Q: An arginine on a helix of the transcriptional repressor DicA faces both a glutamate and another arginine from an antibody Fv. What does the surface around it want from a binder?

The DicA target is: MTSSIHERIKYLRKNKLKMTQIEFGKQLGSAGSTVVGWEKGDRTPPDATIKLICKEFNVNYAWLKEGLGEMTSEYTDVLIRRLTEEYNLNELDKKIIESYLQLSKEKREVIKEYLQSIFIDKKDD

The starting Fv is: VH: EVQLVQSGAEVKKPGSSVKVSCKASGGILRDYVDSWVRQAPGQGLEWMGGIIHVLDTTNYAQKFQGRVTITADESTSTAYMELSSLRSEDTAVYYCARENLLKDTGVIWGQGTLVTVSS VL: NFMLTQPHSVSESPGKTVTISCTRSSGSINSALLYWYQQRPGSAPTTVIYRGSNRPSGVPDRFSGSIDSSSNSASLTISGLKTEDEADYYCQSYRFFLLIIVFGGGTKLTVL

Structure prediction before any mutation:
């Protein structure tokens, strides 16, 4: 997974939506050459365009703009549903888990390392 | 229907490593949970480890902790399992098994990769 | 950590019904976490039941899954047995949060 906005736009267009740059641009009122510029990093799309991409393609703004969380909410929803099927989660539990799942891998690892450091030795399950 | 294709059979010497690939045409790895499962001759199925791709979260069976590494390449939609410090008892067929988080279709299995560890 | 225990073998005649059990050693059996795989000799496993009672496309309705909370077990039931049903059958369960997967030891079904 890439960490730049232009790489995330390319991923969304090519891998998720399976559109050409011309098709993608058409949905946004932009020329295909403009989309090429966004994907190459020659230009960063303005915030209004980022919001339009998110609206048109049901994409989380924080993911597209900053690479935070999930591209769409449907992964978070499915993961919470799977956990709810295994455990009886209340609404606070679901919000805590949702917030954790929307963190980057790096931030999730920091939280896991902190919890492990509190327990000097891990106990066997 | 979608089929998982694994890399070909390998013959390895003790002490070496093997890396098995698992790929399907189309789809996005982020939709999947992958498991790696092996089966020694005449034996049952043994889980080695797995990955939740959307979270980039891996876990390994205690027996394989420290010897197995599961990775993925999103650009090629390929999952990998690498087993190091091979021994003769690692001779087995290695399978990938894949479940789609977003679709209710069950688990799809690869064809298996025979790894033979011999001197 | 838990174990899933299956009988080593079962047999039954064509046209009859067989049930293969899968007993969980600790923690409650949960249909949402239960899978059944069929493996014919020389072949990769295939899924016959997922998440308790669901059948993948192409699996006939004579295959069914159930649970019994009082015995903490799951069952795969195959009615109208055919000779092609002769295979090894494995149950599998999860602890999804921890991404821990456990297989049963497998059951050889012989159709006499």
């Amino acid at each position: 997974m890439t960490s730049s906005i232009h790489e995330r736009i390319k991923y969304l267009r090519k891998n998720k939506l399976k559109m050409t740059q011309i098709e993608f641009g058409k949905q946004l009122g932009s020329a295909g050459s403009t989309v090429v510029g966004w994907e190459k990093g020659d230009r960063t799309p303005p915030d209004a365009t980022i919001k339009l991409i998110c609206k048109e393609f049901n994409v989380n703004y924080a993911w597209l703009k900053e690479g935070l969380g999930e591209m769409t909410s449907e992964y978070t929803d499915v993961l919470i549903r799977r956990l709810t099927e295994e455990y009886n989660l209340n609404e606070l539990d679901k919000k805590i888990i949702e917030s954790y799942l929307q963190l980057s891998k790096e931030k999730r690892e920091v939280i896991k390392e902190y919890l492990q450091s509190i327990f000097i030795d891990k106990k066997d399950d | 229907e979608v089929q998982l294709v694994q890399s070909g059979a390998e013959v390895k010497k003790p002490g070496s490593s093997v890396k098995v690939s698992c790929k399907a045409s189309g789809g996005i790895l982020r939709d999947y949970v992958d498991s790696w499962v092996r089966q020694a001759p005449g034996q049952g199925l043994e889980w080695m480890g797995g990955i939740i791709h959307v979270l980039d979260t891996t876990n390994y069976a205690q027996k394989f902790q420290g010897r197995v590494t599961i990775t993925a390449d999103e650009s090629t939609s390929t999952a990998y399992m690498e087993l190091s410090s091979l021994r003769s008892e690692d001779t087995a067929v290695y399978y990938c098994a894949r479940e789609n988080l977003l679709k209710d279709t069950g688990v799809i299995w690869g064809q298996g990769t025979l790894v033979t560890v011999s001197s | 950590n838990f174990m899933l225990t299956q009988p080593h073998s079962v047999s039954e005649s064509p046209g009859k019904t067989v049930t293969i059990s899968c007993t969980r050693s600790s923690g409650s059996i949960n249909s949402a976490l239960l899978y059944w795989y069929q493996q014919r000799p020389g072949s990769a496993p295939t899924t016959v039941i997922y998440r308790g009672s669901n059948r993948p496309s192409g699996v006939p309705d004579r295959f069914s899954g159930s649970i019994d909370s009082s015995s903490n077990s799951a069952s795969l039931t195959i009615s109208g047995l055919k000779t092609e049903d002769e295979a090894d059958y494995y149950c599998q369960s999860y602890r999804f949060f921890l991404l821990i997967i456990v297989f049963g030891g497998g059951t050889k079904l012989t159709v006499l």

A: Every structure and change in binding here is a prediction, not a measurement. Binder residues are labelled heavy or light, the rest are the target's, and numbering runs sequentially along each chain. Each step starts from the template, the best design so far.

Q: Light Arg95 in CDR-L3 grazes target Glu86. Should light Arg95 to Lys go into the affinity-maturation round?

A: Optional; predicted binding seems unaffected, and the template stays. Lysine keeps the charge and the marginal contact, though light Phe96 slips off Leu83.

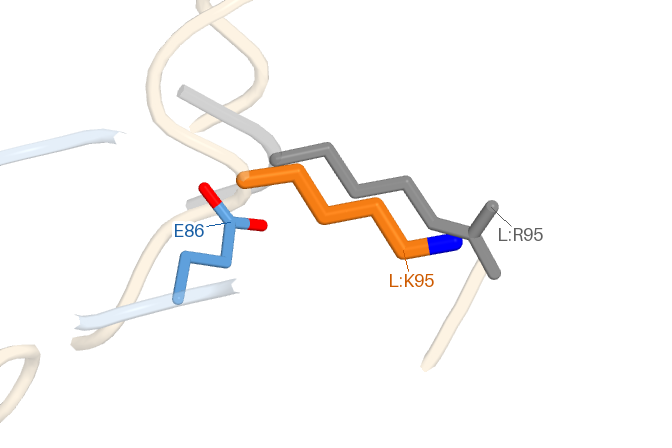
Light Arg95 to Lys beside Glu86, with the old side chain gray, the new one orange and the target blue. These views use one predicted model apiece and draw its polar contacts as dashes; the text goes by what most predictions agree on, which may be fewer bonds.

Q: In CDR-H2, heavy Leu55 rests against Leu79, Leu101 and Arg108, with a backbone hydrogen bond to Arg108, which heavy Thr57 skims. Could heavy Leu55 to Lys with heavy Thr57 to Glu give a tighter hold?

A: No, a looser predicted hold. The variant cannot be placed reliably, so its contacts are unknown. A charge among target leucines may be costly, but either edit could be responsible.

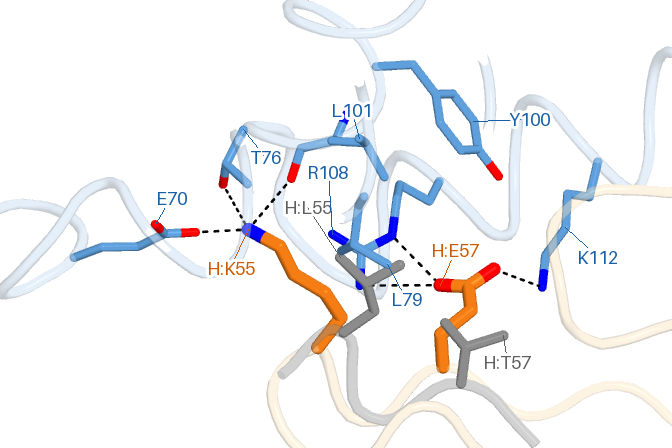
Heavy Leu55 to Lys and heavy Thr57 to Glu, with target residues including Leu79, Leu101 and Arg108.

Q: Heavy Ile28 in CDR-H1 only brushes Tyr11, Asn15 and Lys16. Is binding increased, decreased or unchanged by heavy Ile28 to Phe?

A: Increased, by prediction, and this becomes the template. The ring settles against those residues and Met71, probably filling space that isoleucine cannot reach. Hydrogen bonds also appear from the heavy Gly27 backbone to Lys18 and from light Tyr94 to Arg82.

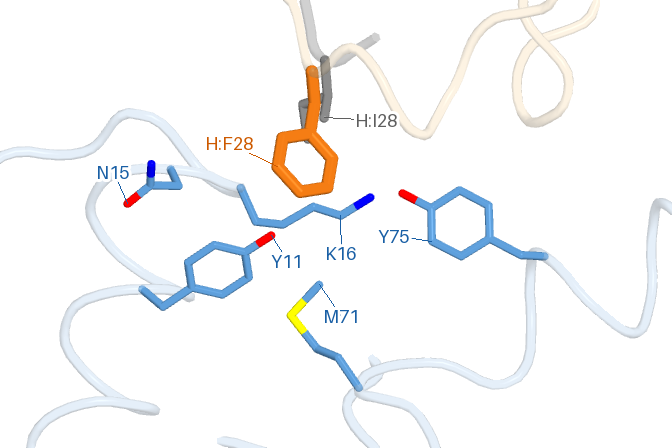
Heavy Ile28 to Phe, with target Tyr11, Asn15, Lys16 and Met71.

Q: Heavy Phe28 now lies against Tyr11, Asn15, Lys16 and Met71. Should heavy Phe28 to Thr go in?

A: No; it seems to undermine predicted binding. Threonine makes no lasting contact, and heavy Glu74, in the framework, loses its hydrogen bond to Tyr11. The small polar side chain is probably too short.

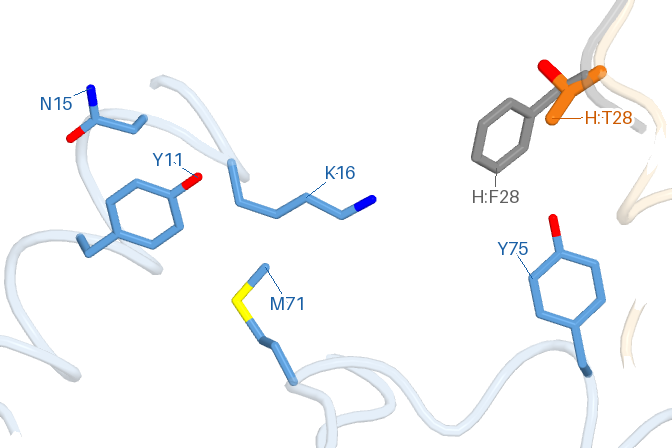
Heavy Phe28 to Thr, with target Tyr11, Asn15, Lys16 and Met71.

Q: Heavy Leu55 still meets Leu79, Leu101 and Arg108, while light Arg95 grazes Glu86 and Tyr87. Could heavy Leu55 to Phe with light Arg95 to Trp tighten the hold?

A: No, the modelled hold stays similar, so neither is kept. Phenylalanine retains the leucine contacts and the backbone bond to Arg108, while tryptophan just skims Tyr87. Heavy Leu101 gains a backbone bond to Arg82, but light-chain contacts with Arg82, Glu85 and Glu86 drop away, so the changes may offset each other.

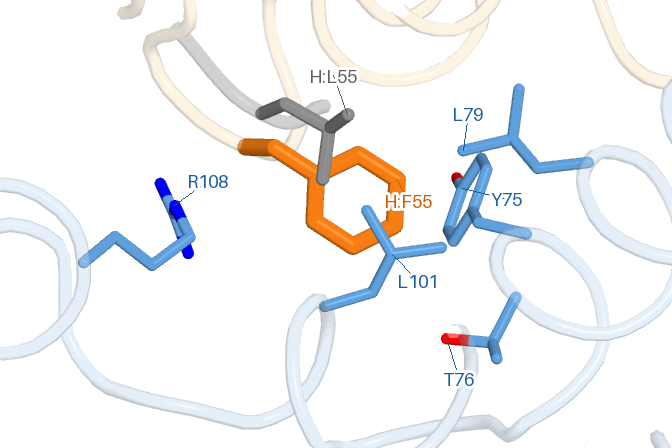
Heavy Leu55 to Phe, with target Leu79, Leu101 and Arg108.

Q: How would you classify heavy Phe28 to Leu, which replaces the ring lying against Tyr11, Asn15, Lys16 and Met71?

A: Predicted binding is decreased. Leucine only brushes Tyr11. Heavy Asp31 loses a salt bridge to Lys16, and hydrogen bonds to Lys18 and Tyr11 go too. Hydrophobicity alone seems insufficient; the broad ring may also steady its neighbours.

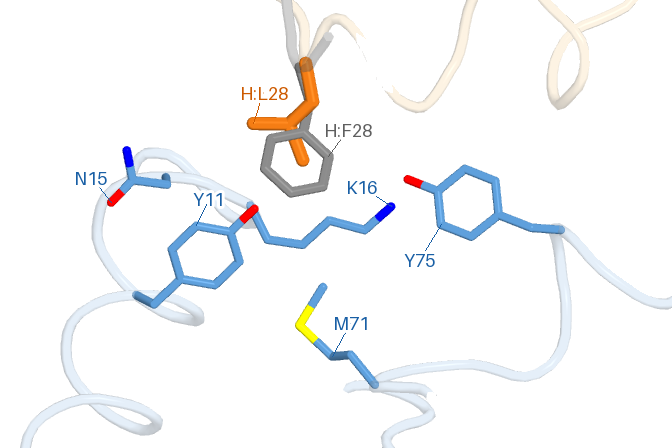
Heavy Phe28 to Leu, with target Tyr11, Asn15, Lys16 and Met71.

Q: Heavy Asp31 pairs with Lys16 and hydrogen-bonds to Tyr75, and heavy Glu99 in CDR-H3 pairs with Arg82. Should heavy Asp31 to Leu with heavy Glu99 to Gln go in?

A: No; the pair seems to undermine predicted binding severely. No dependable pose emerges. Removing the charges behind both salt bridges is a plausible cause, though this step cannot divide the blame.

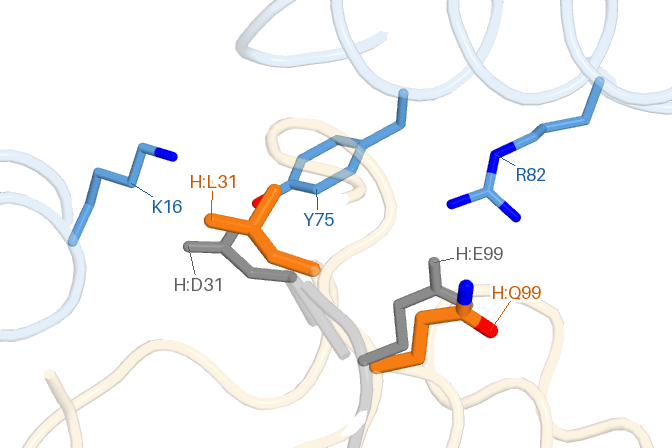
Heavy Asp31 to Leu and heavy Glu99 to Gln, laid onto the template's pose beside target Lys16, Tyr75 and Arg82.

Q: Heavy Arg30 lightly touches Tyr11 and Tyr75 in this template, and heavy Val54 leans on Tyr75. Could heavy Arg30 to Lys with heavy Val54 to Phe give a tighter hold?

A: Yes, a tighter predicted hold, and both enter the template. Lysine lies against Tyr75, while phenylalanine spans Tyr75 and Leu79. Covering more of this nonpolar surface probably helps, but neither edit can take the credit alone.

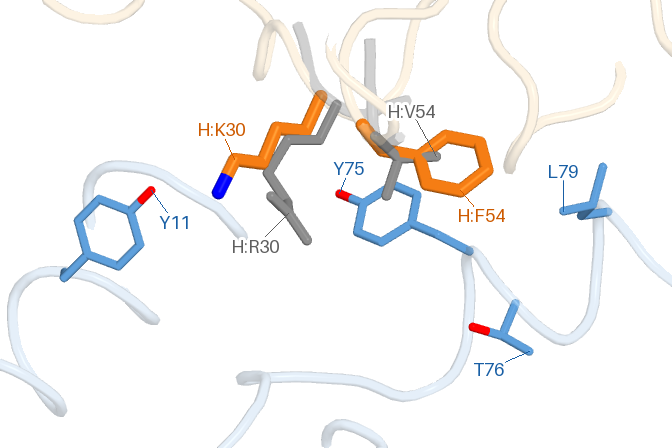
Heavy Val54 to Phe and heavy Arg30 to Lys, with target Tyr11, Tyr75, Thr76 and Leu79.

Q: Light Phe96 rests on Tyr87 and makes backbone hydrogen bonds to Glu86 and Tyr87. Is binding increased, decreased or unchanged by light Phe96 to Met?

A: Essentially unchanged in the prediction, so the template stays. Methionine keeps the Glu86 bond and contacts Leu79, Arg82 and Leu83, apparently trading one patch for another of similar value.

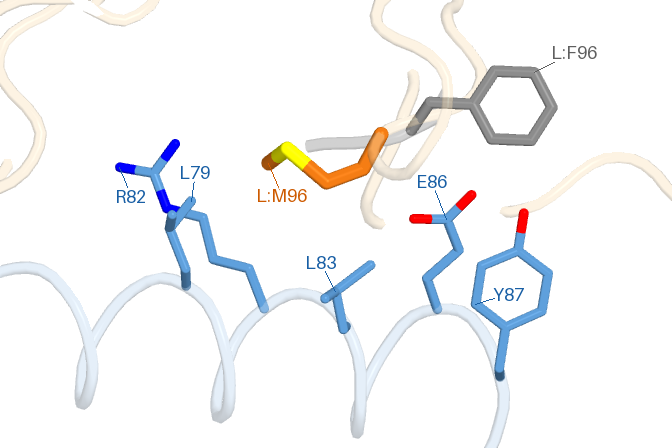
Light Phe96 to Met, with target Leu79, Arg82, Leu83, Glu86 and Tyr87.

Q: Heavy Phe28 still covers Tyr11, Asn15, Lys16 and Met71. Should heavy Phe28 to Val join the maturation round?

A: No; it is expected to weaken binding. Valine finds no stable contact, and the Lys18 hydrogen bond and Lys16 salt bridge disappear, although light Arg51 now leans on Arg82. Like threonine, valine probably lacks the reach.

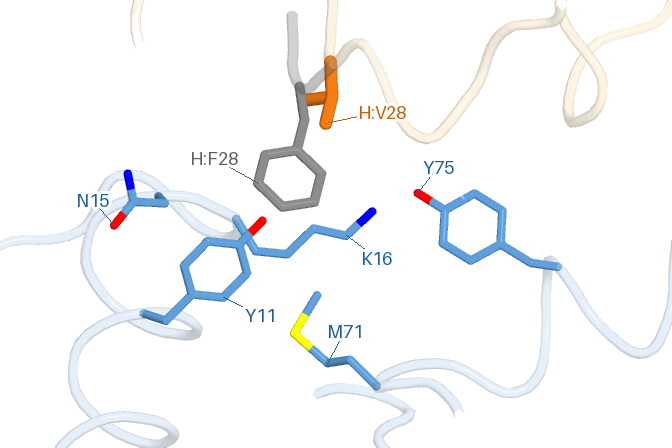
Heavy Phe28 to Val, with target Tyr11, Asn15, Lys16 and Met71.

Q: With heavy Phe28 on that same patch and heavy Phe54 across Tyr75 and Leu79, could heavy Phe28 to Thr plus heavy Phe54 to Val tighten the hold?

A: No, the computed hold is far looser. Threonine loses touch, valine keeps only Tyr75, and polar links to Tyr11, Lys16 and Lys18 vanish. The drop exceeds that for threonine alone, suggesting that heavy Phe54 matters too, although the templates differ.

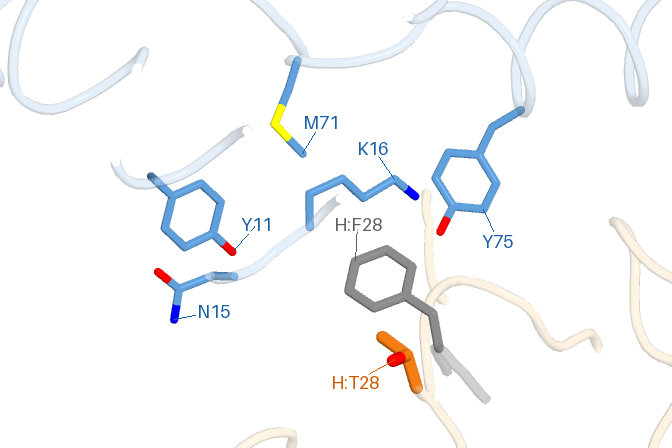
Heavy Phe28 to Thr, with target Tyr11, Asn15, Lys16, Met71 and Tyr75.

Q: Light Ala32 in CDR-L1 sits against Glu85, and heavy Phe28 against the Tyr11 patch. How would you classify heavy Phe28 to Thr with light Ala32 to Lys?

A: Modelled binding is decreased. Lysine stays against Glu85, and light Arg51 gains a salt bridge to that glutamate. Threonine again makes no steady contact, and links to Lys16 and Lys18 are lost, as is the bond from light Tyr94 to Arg82. The missing ring could explain the result, leaving the lysine's own effect unknown.

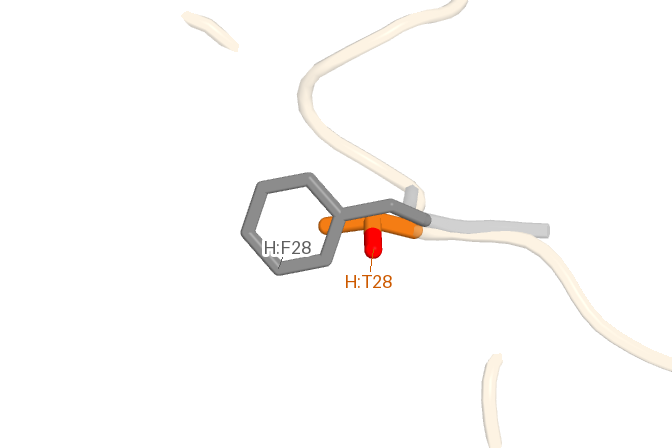
Heavy Phe28 to Thr, with the template binder laid onto the variant's pose.

Q: Heavy Gly27 hydrogen-bonds to Lys18 through its backbone. Should heavy Gly27 to Gln go in?

A: Yes; it seems to boost predicted binding, and it joins the template. Glutamine only grazes Lys18, while heavy Lys30 gains a hydrogen bond to Tyr11. These contacts do not clearly explain the gain; replacing a flexible glycine may steady the loop.

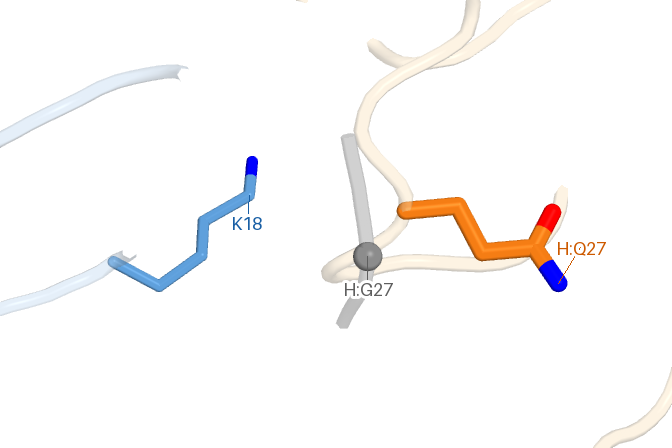
Heavy Gly27 to Gln beside target Lys18.

Q: Heavy Glu99 forms a salt bridge with Arg82. Could heavy Glu99 to Trp give a tighter hold?

A: No, a looser predicted hold. Tryptophan lies against Arg82 but cannot pair with its charge, and light Tyr35 and light Tyr94 lose their hydrogen bonds to that arginine. Extra packing on Leu79 and Arg108 elsewhere apparently cannot replace this polar network.

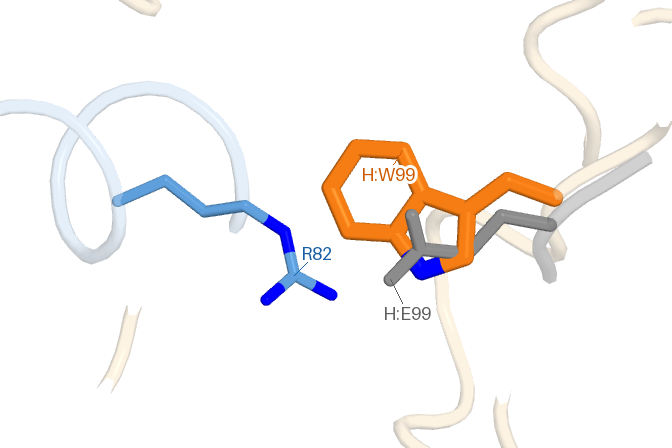
Heavy Glu99 to Trp beside target Arg82.

Q: Heavy Phe54 covers Tyr75 and Leu79, and light Leu33 meets Glu86. Is binding increased, decreased or unchanged by heavy Phe54 to Val with light Leu33 to Tyr?

A: Decreased, as computed. Valine touches Glu70 and Tyr75 but misses Leu79. Tyrosine contacts Arg82 and Glu86 and bonds to the Arg82 backbone, while heavy Glu99 and light Tyr35 lose their links to Arg82. The lost ring, the disturbed network or both may be responsible.

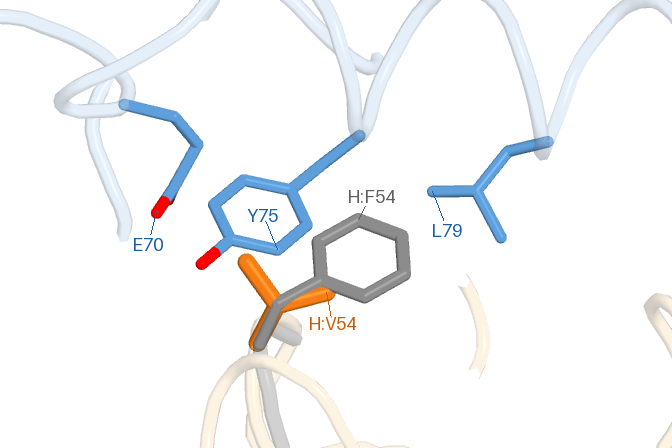
Heavy Phe54 to Val, with target Glu70, Tyr75 and Leu79.

Q: Heavy Asp31 has its salt bridge to Lys16 and hydrogen bond to Tyr75. Should heavy Asp31 to Glu go in?

A: No; it seems to undermine modelled binding. Glutamate merely rests on Tyr75, making neither bond, and light-chain contacts with Arg82 and Glu85 also lapse. The charge is the same, so the extra methylene probably misplaces the carboxylate.

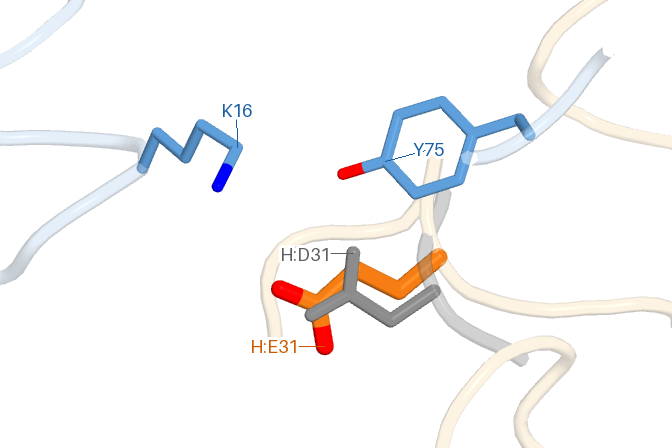
Heavy Asp31 to Glu, with target Lys16 and Tyr75.

Q: Which design comes out best overall?

A: The one carrying heavy Gly27 to Gln, heavy Ile28 to Phe, heavy Arg30 to Lys and heavy Val54 to Phe, with the light chain unchanged. It is predicted to bind far better than the start, and its interface is modelled with confidence.

Its sequence is: VH: EVQLVQSGAEVKKPGSSVKVSCKASGQFLKDYVDSWVRQAPGQGLEWMGGIIHFLDTTNYAQKFQGRVTITADESTSTAYMELSSLRSEDTAVYYCARENLLKDTGVIWGQGTLVTVSS VL: NFMLTQPHSVSESPGKTVTISCTRSSGSINSALLYWYQQRPGSAPTTVIYRGSNRPSGVPDRFSGSIDSSSNSASLTISGLKTEDEADYYCQSYRFFLLIIVFGGGTKLTVL

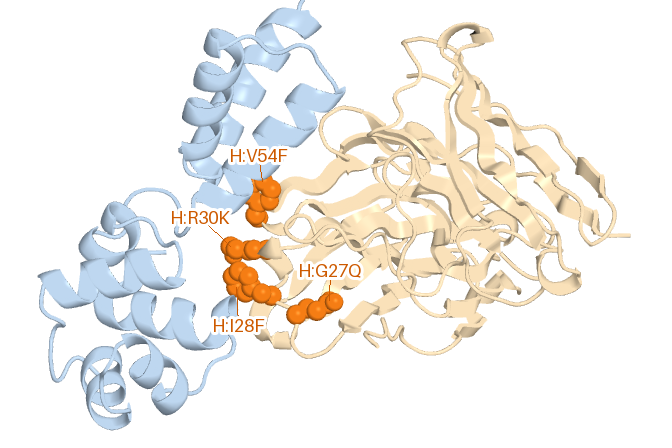
The whole final complex, with the target pale blue, the binder pale orange and side chains that differ from the start as orange spheres.

Q: So what does this target want from a binder?

A: The predictions favor an aromatic ring at heavy position 28, against Tyr11, Asn15, Lys16 and Met71, where phenylalanine outdoes isoleucine, leucine, valine and threonine. They favor glutamine over glycine at heavy position 27, and heavy Lys30 together with heavy Phe54 over the Tyr75 and Leu79 surface. Heavy position 55 seems suited to a hydrophobic side chain near Leu101, though that evidence comes from paired edits.

They also favor well-placed acids: heavy Asp31 for Lys16 and Tyr75, and heavy Glu99 for Arg82, supported by light Tyr35 and light Tyr94. Heavy Asp56 pairs with Lys105, and light Phe97 covers Val78, Leu79, Arg82 and Leu83, but no step tests either. Light positions 95 and 96 tolerate the edits tried without a predicted gain. What the predictions discourage is shrinking the heavy-chain rings, replacing the salt-bridging acids with neutral side chains, and lengthening heavy Asp31 even when its charge is kept.